# Design review: a minibinder against a mouse rhodanese domain

A helical tryptophan stands out in this binding site, its broad indole ring accompanied by tyrosines, hydrophobic strand residues and several loops. The target is the rhodanese domain of mouse thiosulfate sulfurtransferase/rhodanese-like domain-containing protein 3, and the starting design was a 76-residue minibinder.

Target sequence: NSKDIMLIDVRNTLEILEQGKIPGSINIPLDEVGEALQMNPVDFKEKYCQVKPSKSDRLVFSCLAGVRSKKAMDTAISLGFNSAQHYAGGWKEWVTYEISEEK

Starting binder sequence: MIYYFFINLIKEGKNVAIEASSLEEAVEKILEMLKKYGEISVGLEKGNEIRRMPPLRGKSKEEIKEIIEKMIEENQ

Computed backbone of the complex, before any changes:
Amino acid sequence: NSKDIMLIDVRNTLEILEQGKIPGSINIPLDEVGEALQMNPVDFKEKYCQVKPSKSDRLVFSCLAGVRSKKAMDTAISLGFNSAQHYAGGWKEWVTYEISEEK
Amino acid sequence: MIYYFFINLIKEGKNVAIEASSLEEAVEKILEMLKKYGEISVGLEKGNEIRRMPPLRGKSKEEIKEIIEKMIEENQ
């Protein structure tokens, strides 16, 4: 359980700006995931402001409702990130519980 | 059976994973996390999917146990 965890939101940037994000998530839009995970570490950090994850790290993908994040997860697994998971309920599920918890 | 949970530490903006060998152990670990961090999001892991549980702050040990049991049943 000492593996690092990276929470990756694959919605487009405008969706995040307008709707909000899960705390601690970084944005890598779905169409960039394949290239991002094959990018050298220096370029990854320059573009996403985060240390590139190793293949042993747990990558958790999220999107609006689970469809895009499953695709991103499958891509990551195909590239050797075998611990990849996704939030199946996505941002929609998250915000539902955040609204009820805030009040 | 081993239960796997993905925990978002909302105020910290960080994520941790926990596991438990029994439902009782799971509830105890979640209560400890709630006490330590105040606001957390608990996700039940099943394979490569994570489903967020309903809010747990302020709930009793028994209520949290029931929520976990219902989530497991509903995600069969």

All structures and binding effects here were calculated, and only experiments could confirm them. Each candidate was built from, and compared with, the best design up to that point, called the parent. Mutations always refer to the binder.

## 1. I10V, N48T and R51Y

The loop mutations I10V, N48T and R51Y left predicted affinity about unchanged. Each new residue kept its predecessor's target partners: V10 lay against W94, Y51 against A88, and T48 against M73 while retaining the backbone hydrogen bond to H86. Such a bond needs no particular side chain, which may explain some of the tolerance. Binder R52 lost hydrogen bonds to target E93 and W94 at no evident net cost. The starting design remained the parent.

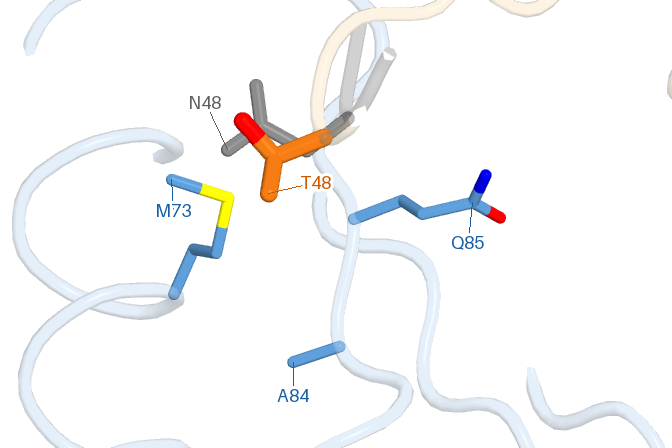
N48T with target M73, A84 and Q85, showing the old side chain in gray, the new one in orange and target residues in blue. In every panel, a dashed line is a polar contact in that particular model; the text goes by what most predictions agree on, which may be fewer bonds.

## 2. E45M

With E45M, predicted affinity increased. The loop glutamate had formed a salt bridge with target R58 and a hydrogen bond to Q85, whereas methionine only brushed those residues and I5. The gains appeared on the binder's second strand, where N15 formed a backbone hydrogen bond with target I5, and V16 settled against target S2 and K3. A flexible, uncharged side chain may have let that strand seat more closely. E45M was carried forward.

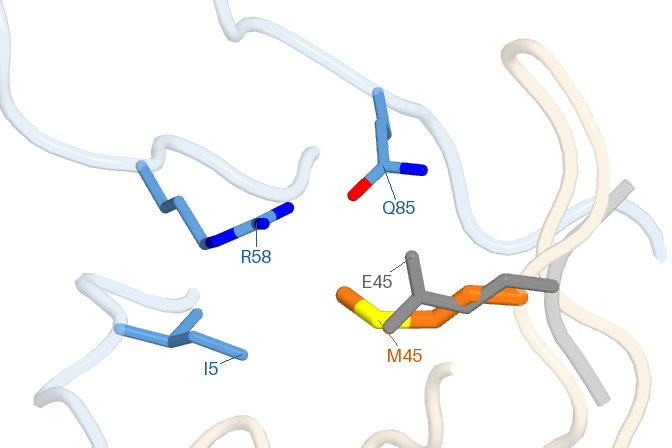
E45M beside target I5, R58 and Q85.

## 3. I18V and R57L

The candidate carrying I18V and R57L ranked worse than the parent. On the second strand, I18 had rested against target S2, which the shorter valine scarcely reached. Loop residue R57 had formed a salt bridge with target E101, and leucine found no lasting partner. Either loss could have contributed.

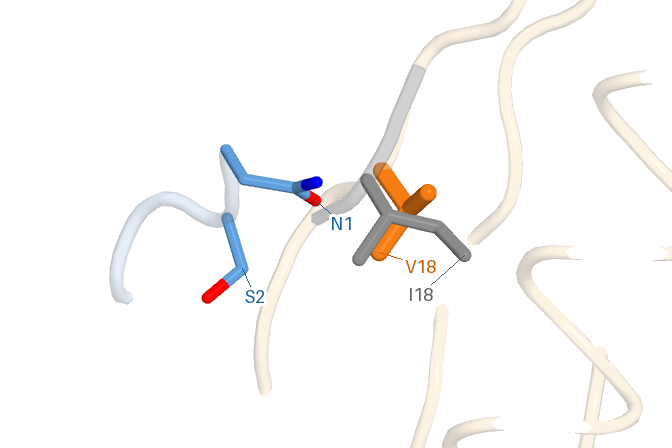
I18V near target N1 and S2.

## 4. V16S

V16S came out behind in the prediction. Valine on the second strand had covered target S2 and K3, while serine merely grazed I5. The flanking backbone hydrogen bonds, from binder N15 to target I5 and binder A17 to target K3, also disappeared. Valine's branched side chain favors an extended backbone, so it probably supported that pairing in addition to providing contact surface.

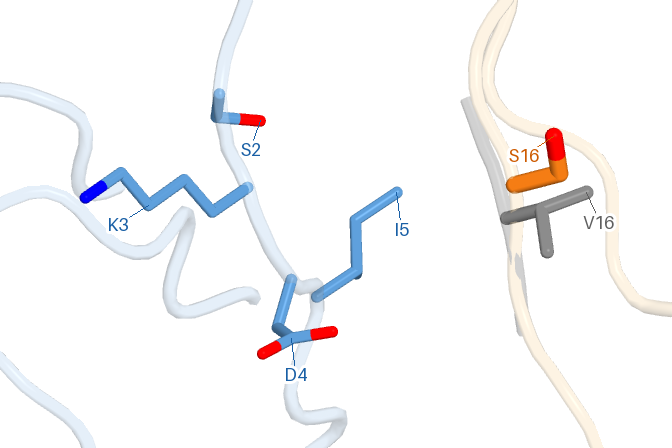
V16S alongside target S2, K3, D4 and I5.

## 5. M45V

Predicted affinity decreased with M45V. Of methionine's light contacts with target I5, R58 and Q85, valine retained only the last. Binder N15 lost its backbone bond to target I5, and V16 slipped off target S2, undoing gains that had come with methionine. Being nonpolar was apparently insufficient in this loop, where reach or flexibility seemed to matter too.

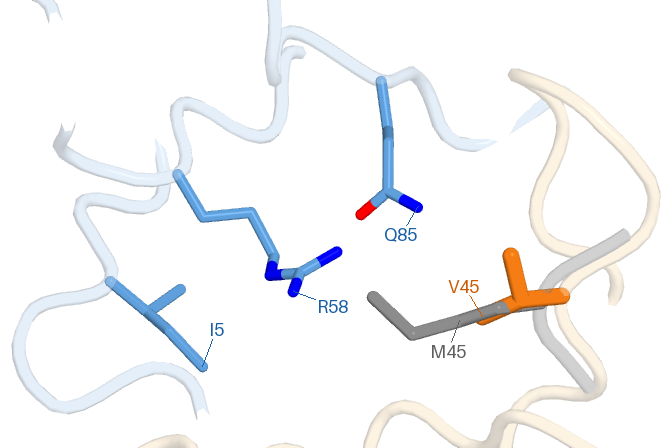
M45V with target I5, R58 and Q85.

## 6. I18F

I18F was expected to hurt binding. Isoleucine had leaned on target S2, but the larger phenylalanine made no stable contact. Along the same strand, binder N15 and A17 lost their packing against target I5 and R58, respectively. A new hydrogen bond from binder S41 to target W94 did not compensate. The rigid ring may have fitted poorly beside the target's N-terminal segment.

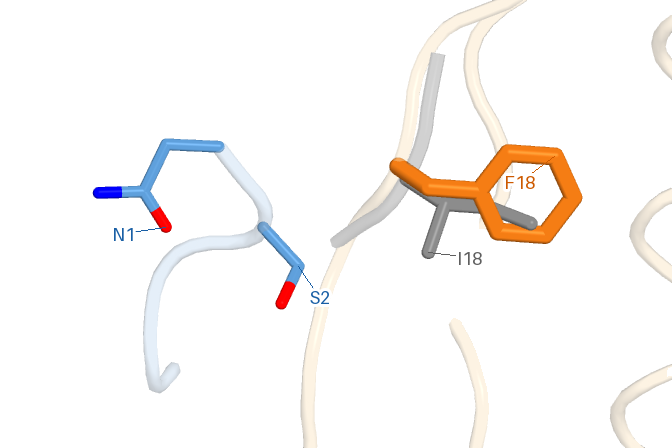
I18F next to target N1 and S2.

## 7. S41A and E49V

Together, S41A and E49V ranked better. On the third strand, serine had only skimmed target W94, whereas alanine sat against it, a reasonable pairing of a methyl group with an indole ring. In the loop, glutamate's packing against target A88 gave way to faint valine contacts with H86 and A88. Binder M45 also closed onto target Q85, though I50 lost target Y87. Neither mutation was tested alone, and both entered the parent.

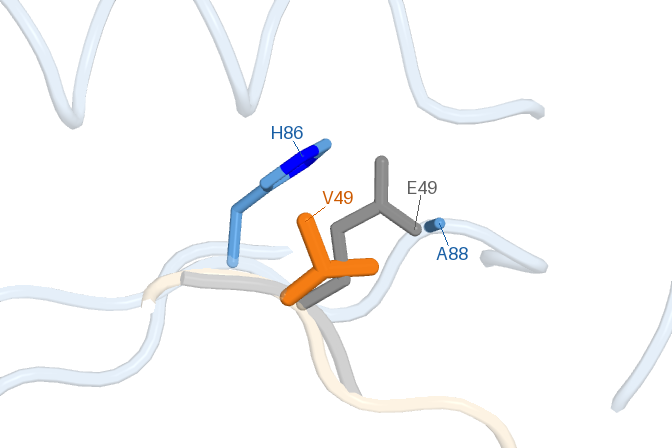
E49V beside target H86 and A88.

## 8. N8I

N8I caused a large decrease in predicted affinity. This first-strand asparagine had hydrogen-bonded to the backbone of target P23 while touching W94. Isoleucine kept the tryptophan contact but had no polar side-chain group for the bond. Binder N15 lost its own hydrogen bond to P23 as well, suggesting that the neighboring asparagines held this target loop together.

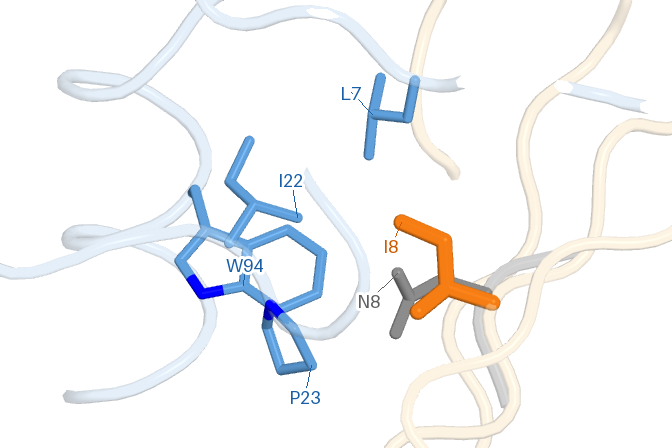
N8I among target L7, I22, P23 and W94.

## 9. A17G, A41I and R57P

Combining A17G, A41I and R57P put the candidate far behind in the prediction. G17 retained the backbone bond to target K3 but gave up alanine's contacts with I5 and R58, and P57 lacked arginine's salt bridge to target E101. I41 reached target Y97 in addition to W94, yet binder R52 and P54 lost their contacts with those aromatics. Crowding by isoleucine, a looser strand and a proline-constrained loop were all plausible causes.

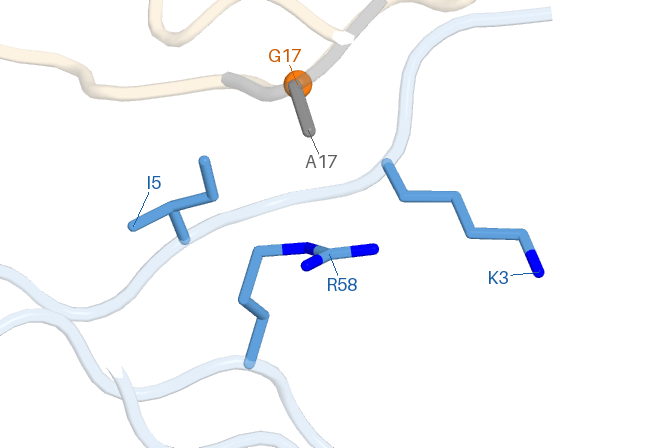
A17G with target K3, I5 and R58.

## 10. V16I, G47S and M53L

V16I, G47S and M53L jointly increased predicted affinity. Loop residue M53 had hardly reached target Y97, whereas leucine nestled against Y87 and W94 and used its backbone to hydrogen-bond to E93. I16 preserved valine's contacts with target S2 and K3, while S47 lost glycine's backbone bond to target Q85.

Elsewhere, binder I10 gained target I99, and binder E39 formed hydrogen bonds with target S100. Leucine's fit against the aromatic surface offered an attractive explanation, although its contribution was not isolated. All three mutations were kept.

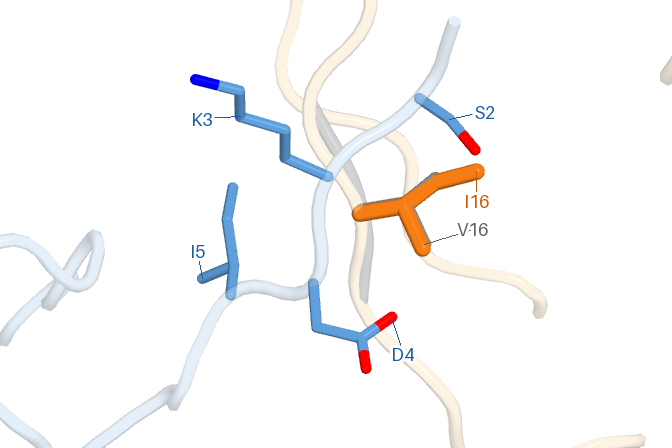
V16I alongside target S2, K3, D4 and I5.

## 11. N8F, I16D and A17D

The set N8F, I16D and A17D ranked far worse. F8 traded the hydrogen bond to target P23 for packing across L7, I22, P23 and G24. D16 lost isoleucine's hold on target S2 and K3, and D17 formed a salt bridge with target R58 in place of the K3 backbone bond and I5 contact. The binder also shifted on the target. Aspartate is a poor strand former, so disrupted pairing may have compounded the loss of the asparagine.

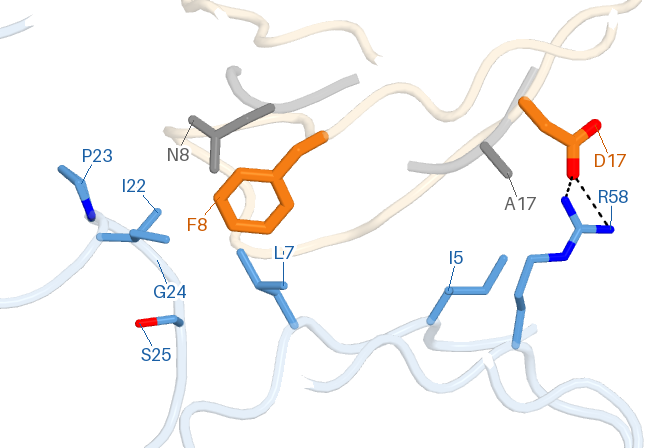
N8F and A17D with target I5, L7, I22, P23, G24, S25 and R58.

## 12. A17L, E19W and A41I

Predicted affinity fell sharply with A17L, E19W and A41I. On the second strand, L17 added target R58 to alanine's contacts, and W19 covered target N1 and S2 where glutamate had only grazed N1. I41 stayed against target W94, but binder I10 lost both W94 and I99. The larger side chains may have gained local contact at the expense of the overall fit.

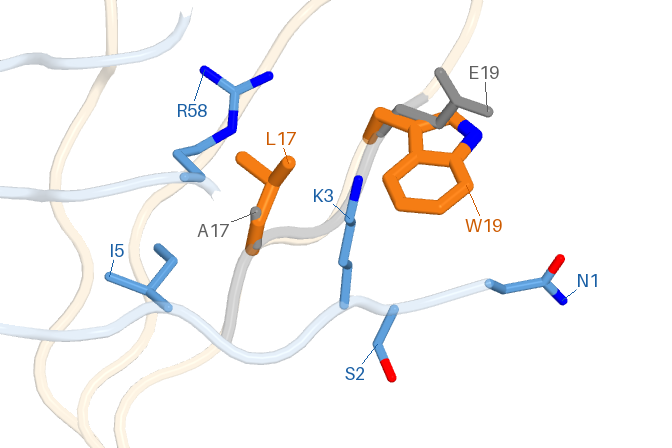
A17L and E19W near target N1, S2, K3, I5 and R58.

## 13. I10L

I10L ranked worse than the parent. Isoleucine in this loop had spanned target W94 and I99, while leucine touched W94 and P23. Binder E39 also lost its hydrogen bonds to target S100. Because these side chains are isomers, the result pointed to shape, with isoleucine's branching perhaps better suited to holding the target's C-terminal segment.

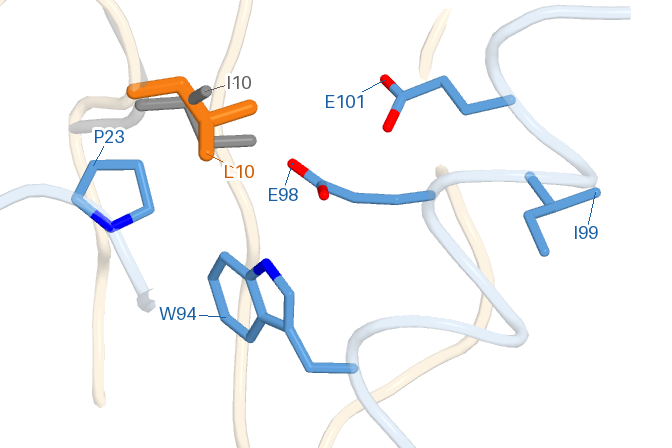
I10L among target P23, W94, E98, I99 and E101.

## 14. V49T and R57S

The pair V49T and R57S was expected to hurt. Threonine made the same glancing contacts as valine with target Q85, H86 and A88. At the other loop position, arginine's light touches on target E98, I99 and S100 became a light touch on E101. These local changes did not clearly explain the result, although binder I10 also lost target I99, and E39 lost its bond to the target S100 backbone.

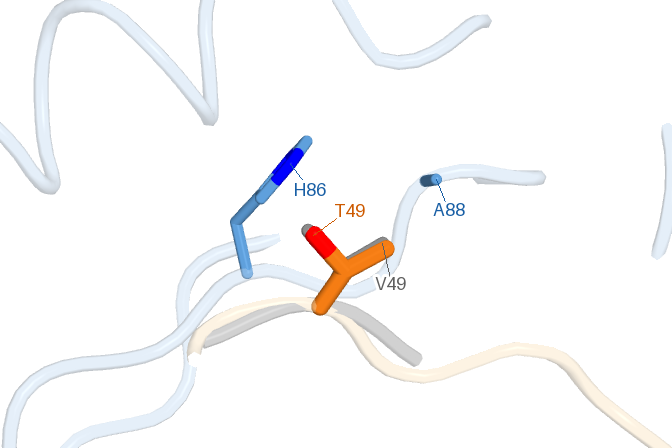
V49T beside target H86 and A88.

## 15. I16W, E19G and K29R

With I16W, E19G and K29R, the candidate came out behind in the prediction. Tryptophan lay against target D4 and hydrogen-bonded to it, abandoning isoleucine's partners S2 and K3. G19 lost a marginal contact with target N1, while R29, in the first helix, touched N1 as lightly as lysine had. Both the redirected contact at position 16 and a flexible glycine in the same strand could have been costly.

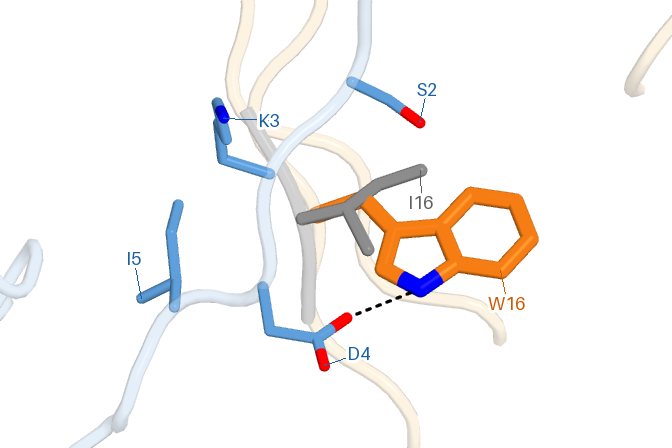
I16W alongside target S2, K3, D4 and I5.

## 16. N15M and M45S

N15M and M45S produced a large drop in predicted affinity. M15 still contacted target I5 and L7, but asparagine's backbone pairing with I5 and its hydrogen bond to the P23 backbone were gone. S45 hydrogen-bonded to target Q85 instead of lying against I5 and Q85. Both mutations thus removed interactions around target I5, and their separate costs could not be assigned.

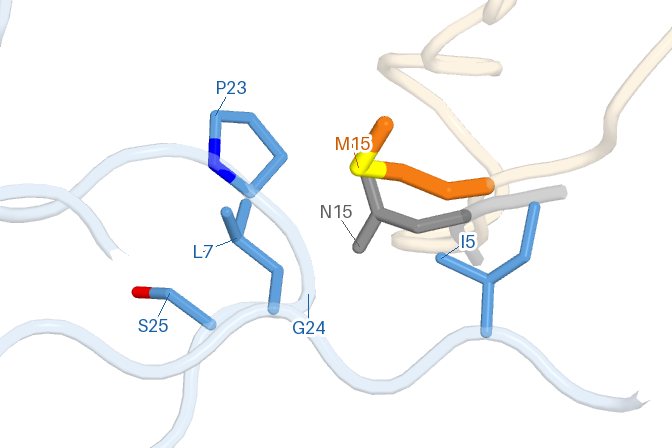
N15M with target I5, L7, P23, G24 and S25.

## 17. N8L

The N8L candidate ranked far worse. Leucine made nonpolar contacts with target P23 and W94, but the hydrogen bonds to the P23 backbone vanished from binder positions 8 and 15 alike. This repeated the isoleucine result with different branching, supporting the inference that hydrophobic contact could not replace the amide.

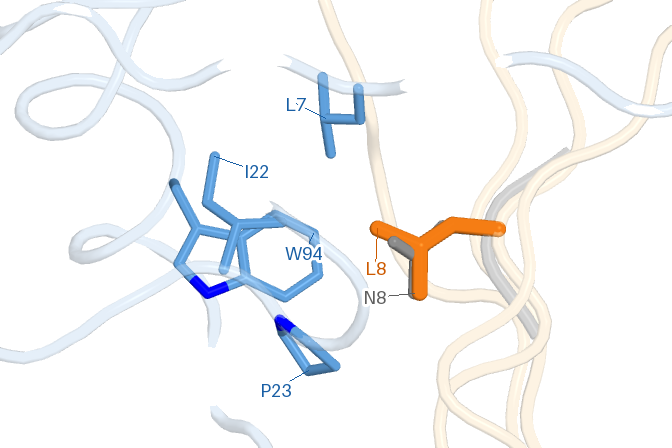
N8L among target L7, I22, P23 and W94.

## 18. N8Q

N8Q decreased predicted affinity by a wide margin. Glutamine kept the hydrogen bond to the target P23 backbone and even added packing there. However, binder I10 lost target W94 and I99, and binder F6 lost target L7. The extra methylene probably displaced these neighbors, implying that position 8 needed asparagine's length as well as its hydrogen bond.

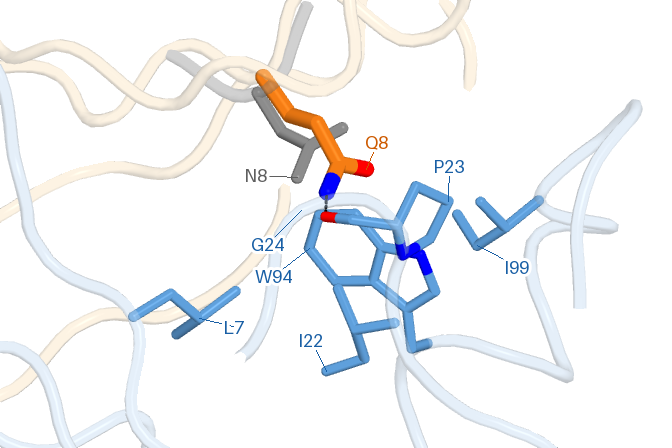
N8Q with target L7, I22, P23, G24, W94 and I99.

## 19. N15V, K29R and A41G

N15V, K29R and A41G together fell far behind in the prediction. V15 preserved the backbone pairing with target I5 and the contacts with I5 and L7, but could not make asparagine's bond to P23. Without alanine's methyl group, G41 scarcely met target W94. R29 gained a hydrogen bond to the target N1 backbone, while binder E39 ended up near the like-charged target E101. The lost contacts and possible repulsion may have outweighed that gain.

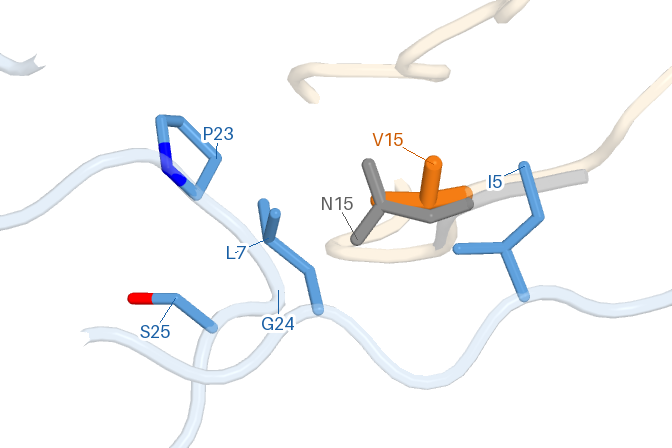
N15V near target I5, L7, P23, G24 and S25.

## The resulting design

Candidate 10 was the best overall, carrying V16I, S41A, E45M, G47S, E49V and M53L. It ranked far better than the starting design, and its interface was predicted with confidence.

Final binder sequence: MIYYFFINLIKEGKNIAIEASSLEEAVEKILEMLKKYGEIAVGLMKSNVIRRLPPLRGKSKEEIKEIIEKMIEENQ

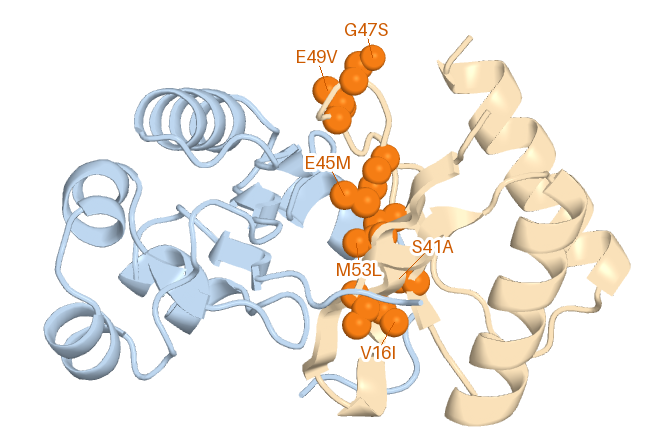
The final complex, with the target in pale blue, the binder in pale orange and side chains that differ from the start as orange spheres.

## What this target wants from a binder

The predictions favor asparagines at binder positions 8 and 15, both hydrogen-bonding to the backbone of target P23. The evidence was strongest at position 8, where isoleucine, leucine and even glutamine each ranked far worse on their own. Replacements at position 15 also fared badly, but always accompanied other mutations.

Along the target's N-terminal segment, they favor a strand paired through the backbones of binder N15 and A17, with valine or isoleucine at 16 and isoleucine at 18. Binder F6 covered target I5 and L7 nearby, and methionine at 45 ranked above both glutamate and valine.

Around target W94, the preferred design used closely fitting aliphatic side chains: isoleucine at 10, alanine at 41 and leucine at 53, the last two supported only by combined mutations. Binder N48, I50 and R51 supplied backbone hydrogen bonds along target H86 to G89, while binder P54 and P55 rested on target Y97.

The predictions argue against serine at 16, phenylalanine at 18 and leucine at 10. Less directly, they discourage aspartate, glycine or tryptophan in the second strand, isoleucine or glycine at 41, and replacing R57. Extra bulk or a new salt bridge offered no assurance of higher predicted affinity, so a local gain is best weighed against the contacts it disturbs across the rest of the interface.